Side-chain swaps in a minibinder against a bdelloid Ig-like domain-containing protein

The target was an Ig-like domain-containing protein from Bdelloidea, or possibly one domain of it: MFWTFFISFLLIITTSSSHIDINDENKPIIEALNTNVTVTSGHKAILICTFDSTNNDLSLSSSHQLIWIRQNYESNNADSLLAHNQDLLISDYRLIVQRTDTFYSLTITDVNIDDEGIYACEVNTQPPQKAFVHLYVQAQLESKALVHPEF

The starting design was a 70-residue minibinder: MKRKGGRPLTEAERKLLGVLAKYAEKAIEAGDEEAARTLLELYRELYENPTEESKKKARRYLIKYFRKPQ

Co-folded model of the target and the binder:
Amino acid sequence: MFWTFFISFLLIITTSSSHIDINDENKPIIEALNTNVTVTSGHKAILICTFDSTNNDLSLSSSHQLIWIRQNYESNNADSLLAHNQDLLISDYRLIVQRTDTFYSLTITDVNIDDEGIYACEVNTQPPQKAFVHLYVQAQLESKALVHPEF
Amino acid sequence: MKRKGGRPLTEAERKLLGVLAKYAEKAIEAGDEEAARTLLELYRELYENPTEESKKKARRYLIKYFRKPQ
């Protein structure tokens, strides 16, 4: 009698946590892998969004479209469309966009301070969903100002 | 890709035109005449005169259309 209650309790915990969370919540289809990305100037920044694959109908199929944008919080018309699916829509050779079945990424090589800001990946679900990635850029340490001038 | 009297389009410009055409076709299929007309006008403007203004205008409308509830 004691053992049957213990076994039943363990089975309920393991089975219910997986199904209840999926069925009872509005889980986002798309999430940022890291909501904050910090990179040193001149290096590579990789902004990554991942998909919740708990529903196969919501996978990265051709029926779902994805965009990368750069936002400006202070202006309604300041958002910049960077990419649609695997296609880069701006002329910037440093940017690489990749779409797979499991992730959607924007890589910025040779990052500079002007790249700092808020980026979003968006999916055209109904309603549309998005995730945010904050890119922070640190200056490289410069030792040239420590070189002594002669006299 | 070549155009009459203009420089070849860049890869980004060709891709942007492709996206405009894709969503124009989707808007036509959905019976959204206003969106279809706007998308086709943006396509023609960009194709004939690929300036920073025409590209920015197209990209801005595509964000708006992408976010539109259905």
């Amino acid at each position: 009698m004691f053992w049957t209650f213990f076994i039943s309790f363990l089975l309920i915990i393991t089975t219910s946590s997986s199904h209840i969370d999926i069925n009872d919540e509005n889980k986002p289809i798309i999430e940022a892998l890291n909501t904050n990305v910090t990179v040193t100037s001149g290096h590579k920044a990789i902004l990554i969004c991942t998909f919740d694959s708990t529903n196969n109908d919501l996978s990265l199929s051709s029926s779902h479209q994805l965009i990368w944008i750069r936002q400006n919080y202070e202006s309604n018309n300041a958002d910049s469309l960077l990419a649609h699916n695997q296609d880069l829509l701006i002329s910037d050779y440093r940017l690489i966009v990749q779409r797979t079945d499991t992730f959607y990424s924007l890589t910025i090589t040779d990052v500079n301070i002007d790249d700092e800001g808020i980026y979003a990946c968006e999916v055209n679900t109904q309603p549309p969903q998005k995730a945010f990635v904050h890119l922070y850029v640190q200056a490289q340490l410069e030792s040239k100002a420590l070189v002594h001038p002669e006299f | 890709m070549k155009r009459k009297g203009g420089r070849p389009l860049t890869e980004a410009e060709r891709k942007l035109l492709g996206v405009l055409a894709k969503y124009a076709e989707k808007a036509i299929e959905a019976g959204d005449e206003e969106a279809a007309r706007t998308l086709l006008e943006l396509y023609r403007e960009l194709y004939e005169n690929p300036t920073e203004e025409s590209k920015k205008k197209a990209r801005r409308y595509l964000i708006k259309y992408f976010r539109k509830p259905q």

The site spanned strands and loops of the target. Binder helix 1 lay against target His84, Asp87, Leu89 and Ile90, while helix 3 covered hydrophobic Ile67, Ile69 and Leu81, beside acidic Asp79 and Glu122. Binding was never measured; all structures and outcomes were computed predictions. Each round applied one or more swaps to the best design so far, called the reference, and only improvements were carried forward.

1. For this binder, swapping valine 19 to alanine, asparagine 49 to aspartate and arginine 59 to lysine was predicted to hinder binding greatly. Val19 had rested on target His84 and Arg59 on target Leu81 and Ile90, whereas loop residue Asn49 had no stable partner. The variant could not be placed reliably, and no single swap could be blamed.

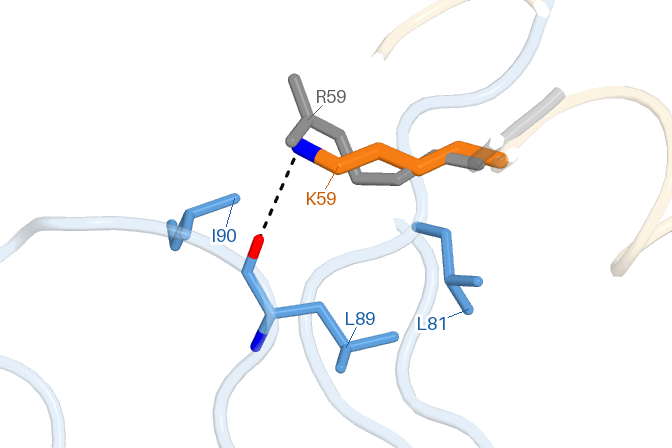
Arginine 59 to lysine near target Leu81, Leu89 and Ile90, with the old side chain gray, the new orange and target residues blue. In every panel, a dashed line is a polar contact in that particular model; only those that persist from model to model count as bonds in the text.

2. All told, the valine 19 to threonine variant was expected to bind more weakly. Both side chains met target His84 from helix 1. Since threonine replaces a methyl with a hydroxyl, the cost may have come from partly burying a polar group.

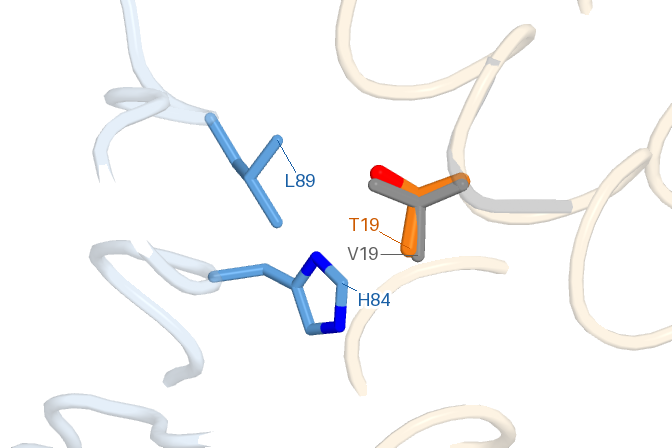
Valine 19 to threonine beside target His84 and Leu89.

3. With leucine 62 to tryptophan, isoleucine 63 to methionine and arginine 67 to lysine, predicted affinity declined sharply. In helix 3, Leu62 had touched target Leu81, Ile63 had nestled among target Ile69, Asp79, Ser80 and Leu81, and Arg67 had formed salt bridges with target Asp79 and Glu122. No dependable complex emerged to show which contacts survived.

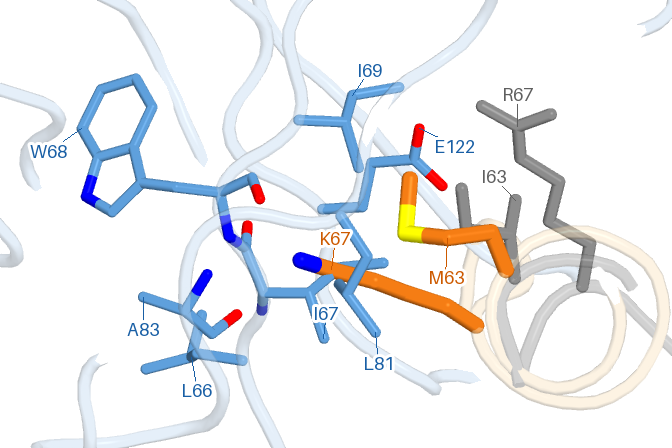
Isoleucine 63 to methionine and arginine 67 to lysine, overlaid on the earlier pose near target Ile69, Leu81 and Glu122.

4. The binder was altered by swapping leucine 16 to phenylalanine, arginine 59 to leucine and phenylalanine 66 to histidine. Its modelled grip was thereby loosened greatly. Leu16 had contacted target Leu89, Arg59 target Leu81 and Ile90, and Phe66 two target segments, Gln65 to Ile67 and Glu122 to Asn124. The new arrangement was too uncertain to interpret.

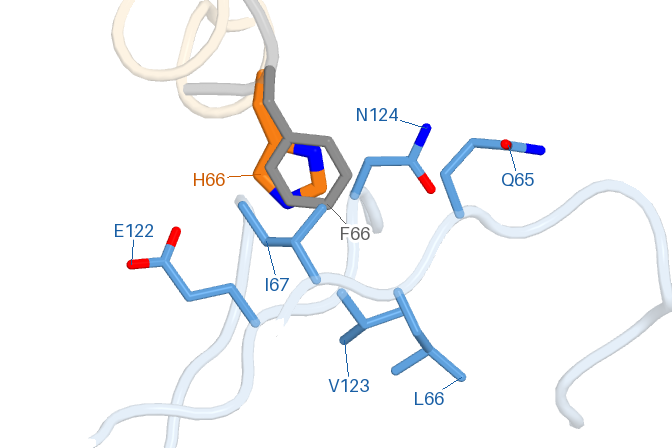
Phenylalanine 66 to histidine near target Gln65, Ile67 and Asn124.

5. The arginine 44 to glutamate variant was predicted to bind far more tightly and became the reference. Neither residue, in helix 2, steadily touched the target, and a shift of binder Arg60 from target Asn77 to Ala78 hardly explained the gain. Reducing the binder's positive charge may have helped indirectly.

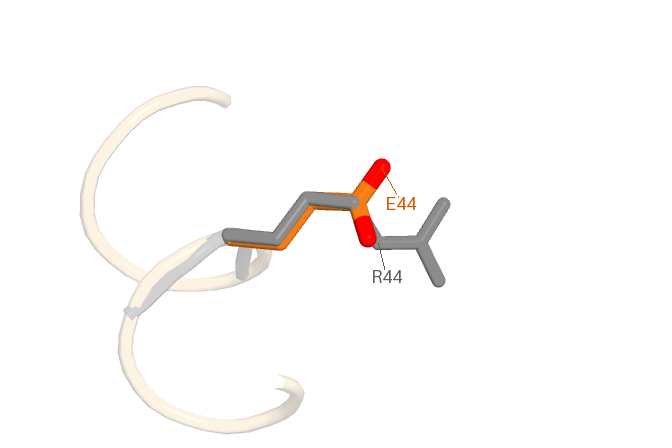
Arginine 44 to glutamate, with no target residue close enough to draw.

6. Phenylalanine 66 to leucine was computed to be unfavorable for binding. Of the broad target patch beneath the ring, leucine reached only Ile67, and a new hydrogen bond from binder Tyr23 to target Gln65 did not compensate. The patch apparently suited a larger, flatter side chain.

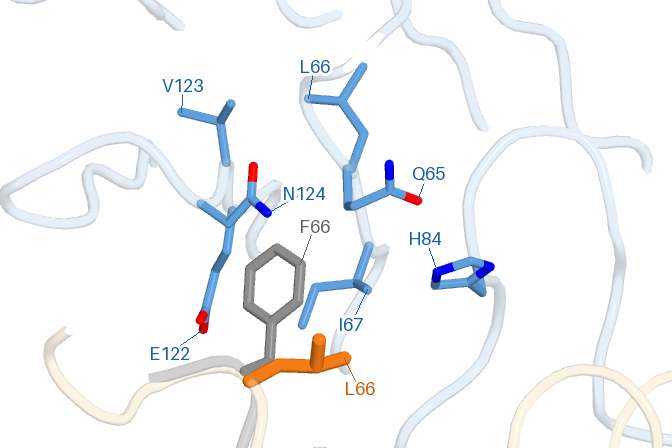
Phenylalanine 66 to leucine near target Ile67, Glu122 and Asn124.

7. For this binder, tyrosine 23 to leucine was predicted to hinder binding severely. From helix 1, tyrosine had both pressed against and hydrogen-bonded to target His84; leucine, lacking ring and hydroxyl, merely grazed target Gln65. Binder Lys22 also lost its contacts with both residues.

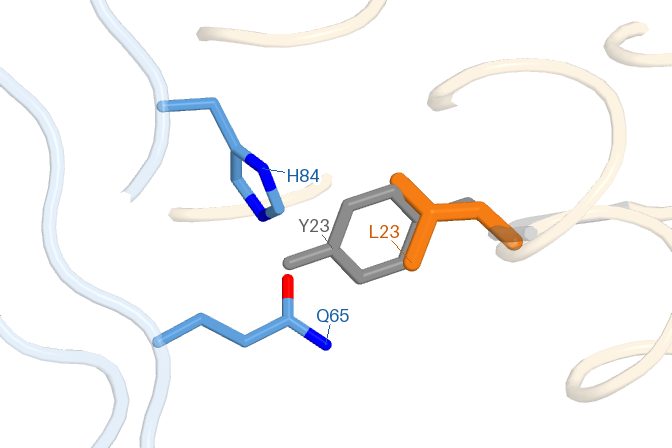
Tyrosine 23 to leucine beside target Gln65 and His84.

8. All told, the variant combining lysine 15 to leucine, leucine 62 to methionine and isoleucine 63 to arginine was expected to bind far more weakly. Its position on the target was unresolved. Losing the Lys15 salt bridge to target Asp87, disturbing the Leu62 contact with target Leu81, or bringing charge against hydrophobic target Ile69 could each have contributed.

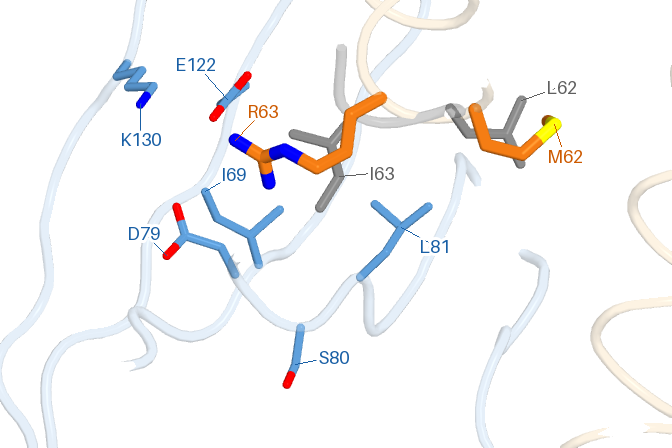
Isoleucine 63 to arginine and leucine 62 to methionine near target Ile69, Asp79 and Leu81.

9. For the arginine 67 to asparagine variant, computed affinity declined steeply. Salt bridges with target Asp79 and Glu122 gave way to faint contact with Glu122 and Pro128. Asparagine presumably lacked both the reach and the charge for this acidic pair.

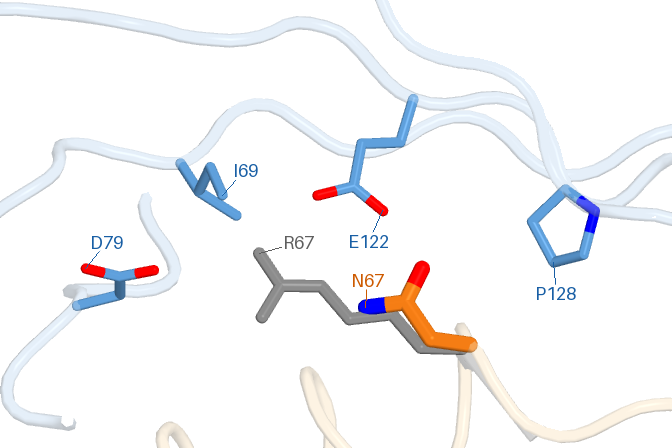
Arginine 67 to asparagine near target Asp79, Glu122 and Pro128.

10. The binder was altered by swapping alanine 35 to glycine, leucine 46 to valine and arginine 60 to glutamate. Its predicted grip was thereby tightened, and all three entered the reference. Positions 35 and 46, in helix 2, made no lasting target contact, and Glu60 met target Ala78 as arginine had. Binder Arg59 gained contact with target Leu89, but no one swap could be credited.

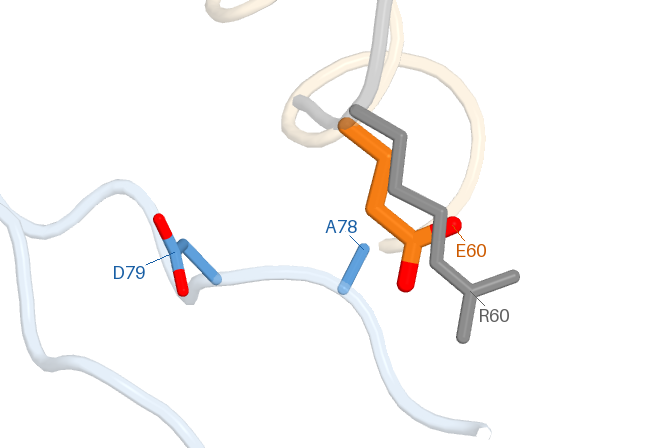
Arginine 60 to glutamate beside target Ala78 and Asp79.

11. The asparagine 49 to aspartate variant was predicted to bind on par with the reference and was set aside. Neither loop residue engaged the target, suggesting that the loss in round 1 arose from the other swaps.

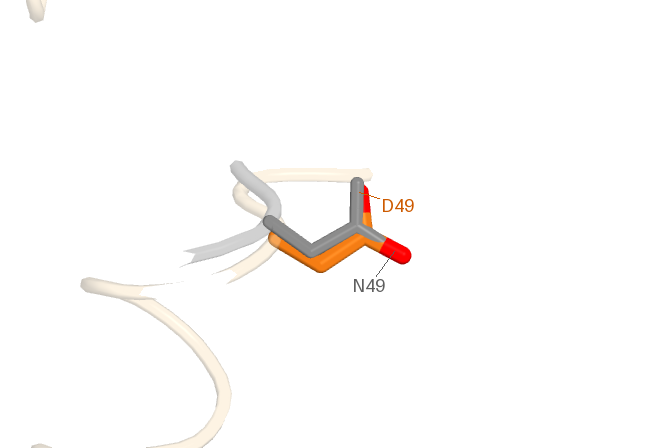
Asparagine 49 to aspartate, with no target residue close enough to draw.

12. Phenylalanine 66 to tyrosine was neutral for modelled binding and was not retained. The ring kept most of its packing and added hydrogen bonds to the target backbone at Gln65, Glu122, Val123 and Asn124. These perhaps only repaid the cost of stripping water from the hydroxyl.

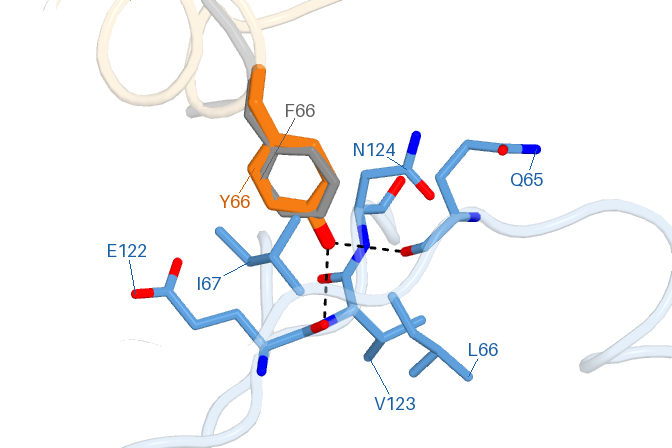
Phenylalanine 66 to tyrosine near target Gln65, Glu122, Val123 and Asn124.

13. For this binder, lysine 4 to arginine, valine 19 to isoleucine and phenylalanine 66 to leucine were together predicted to hinder binding greatly. Loop position 4 stayed free of the target, Ile19 touched target Leu89 as well as His84, and Leu66 again kept only target Ile67. Binder Tyr23 gained a hydrogen bond to target Gln65, while binder Lys22 left His84. Given round 6, the missing ring probably contributed.

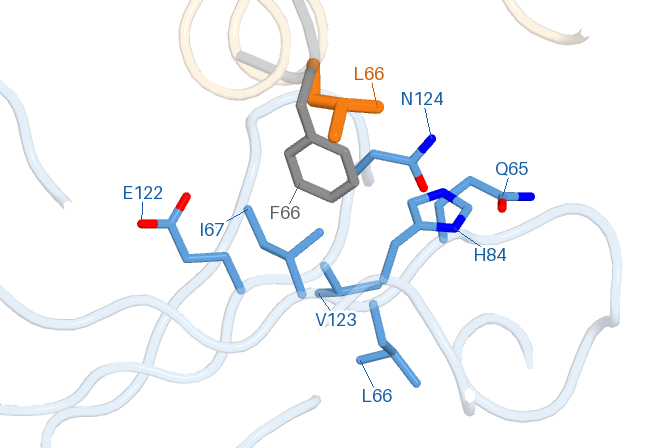
Phenylalanine 66 to leucine near target Gln65, Ile67 and His84.

14. All told, the glutamine 70 to leucine variant was expected to bind no differently, so the reference stood. This terminal residue lost its backbone hydrogen bond to target Gln126 but leaned against that residue, suggesting a tolerant position.

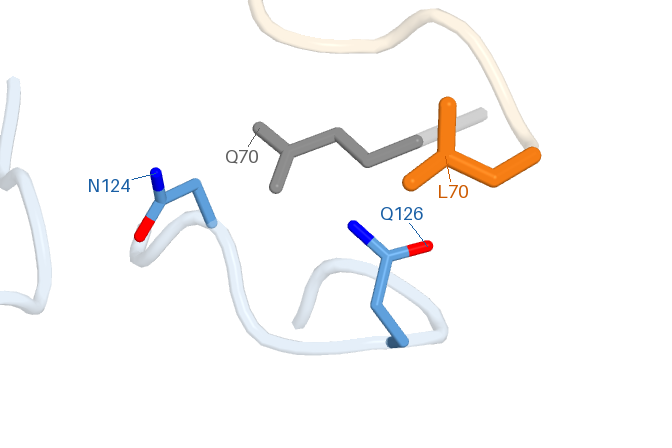
Glutamine 70 to leucine beside target Asn124 and Gln126.

15. For the lysine 22 to phenylalanine variant, predicted affinity improved, and the swap joined the reference. From helix 1, lysine had hydrogen-bonded to target Gln65 and touched His84; phenylalanine simply lay against Gln65. A rigid ring may have offered more than a flexible side chain whose hydrogen bond competed with water.

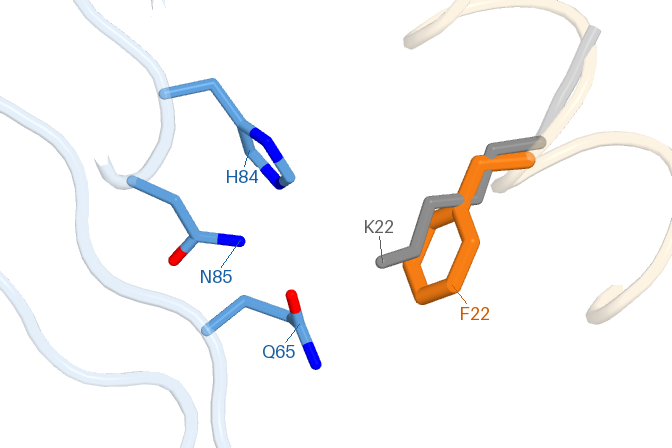
Lysine 22 to phenylalanine near target Gln65, His84 and Asn85.

16. The binder was altered by swapping tyrosine 23 to threonine. Its computed grip was thereby loosened greatly. The short side chain lost both the hydrogen bond and the packing with target His84, and although binder Phe22 now touched His84, it apparently could not stand in for tyrosine.

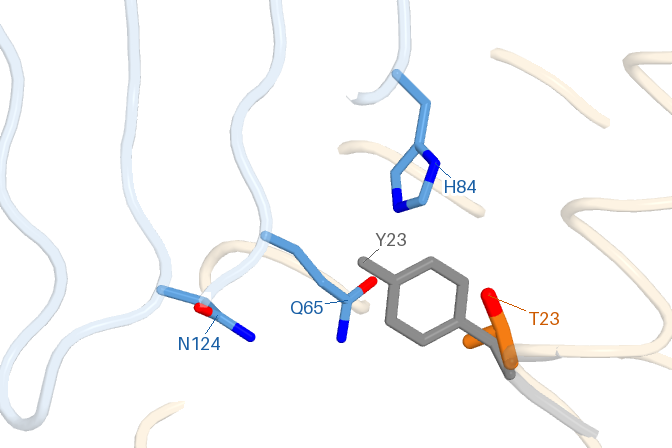
Tyrosine 23 to threonine near target Gln65, His84 and Asn124.

17. With phenylalanine 66 to histidine, proline 69 to histidine and glutamine 70 to serine, binding was predicted to be far looser than for the reference. His66 kept the ring's target partners except Leu66, position 69 lost a glancing contact with target Gln126, and Ser70 retained the backbone hydrogen bond to Gln126 while leaning on target Asn124. These modest shifts did not explain so large a loss; histidine's polarity or the removal of rigid proline might have mattered.

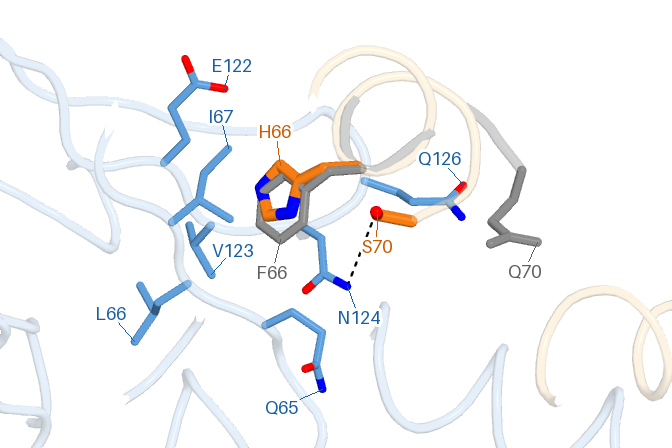
Phenylalanine 66 to histidine and glutamine 70 to serine near target Ile67, Asn124 and Gln126, with the old binder overlaid on the new pose.

18. Valine 19 to isoleucine was unfavorable for predicted binding. Both residues met target His84 and Leu89, so the contacts offered no explanation, although the extra carbon may have crowded a snug space.

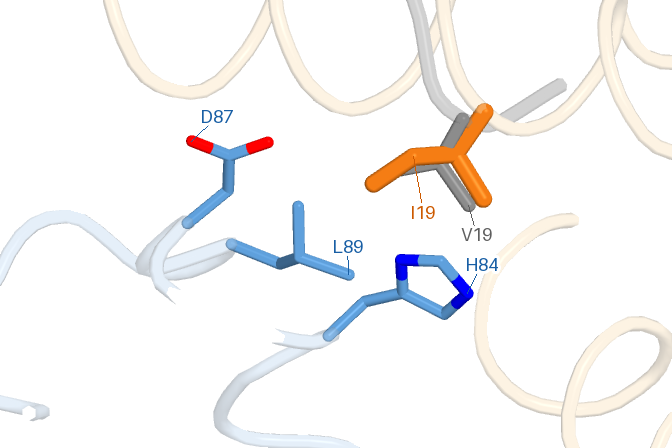
Valine 19 to isoleucine near target His84, Asp87 and Leu89.

The best design came from round 15 and was predicted to bind far better than the start, carrying the new residues Phe22, Gly35, Glu44, Val46 and Glu60: MKRKGGRPLTEAERKLLGVLAFYAEKAIEAGDEEGARTLLELYEEVYENPTEESKKKAREYLIKYFRKPQ

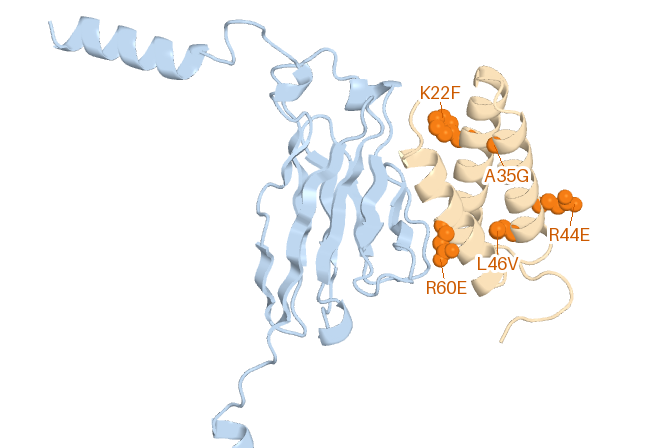
The final complex, with the target pale blue, the binder pale orange and side chains that differ from the start as orange spheres.

In binder helix 3, the predictions favored phenylalanine or tyrosine at 66, spanning the patch around target Ile67 and Val123, and arginine at 67 for target Asp79 and Glu122. Binder Arg59, Leu62 and Ile63 covered target Leu81, and Lys15 paired with target Asp87, though none was tested alone. In helix 1, the predictions favored small, nonpolar valine at 19 and tyrosine at 23 against target His84, with phenylalanine at 22 against target Gln65. Away from the interface, they strongly preferred glutamate to arginine at 44. They disfavored removing the ring at 23 or 66, a short neutral residue at 67, a polar or larger one at 19, and changing several interface residues at once.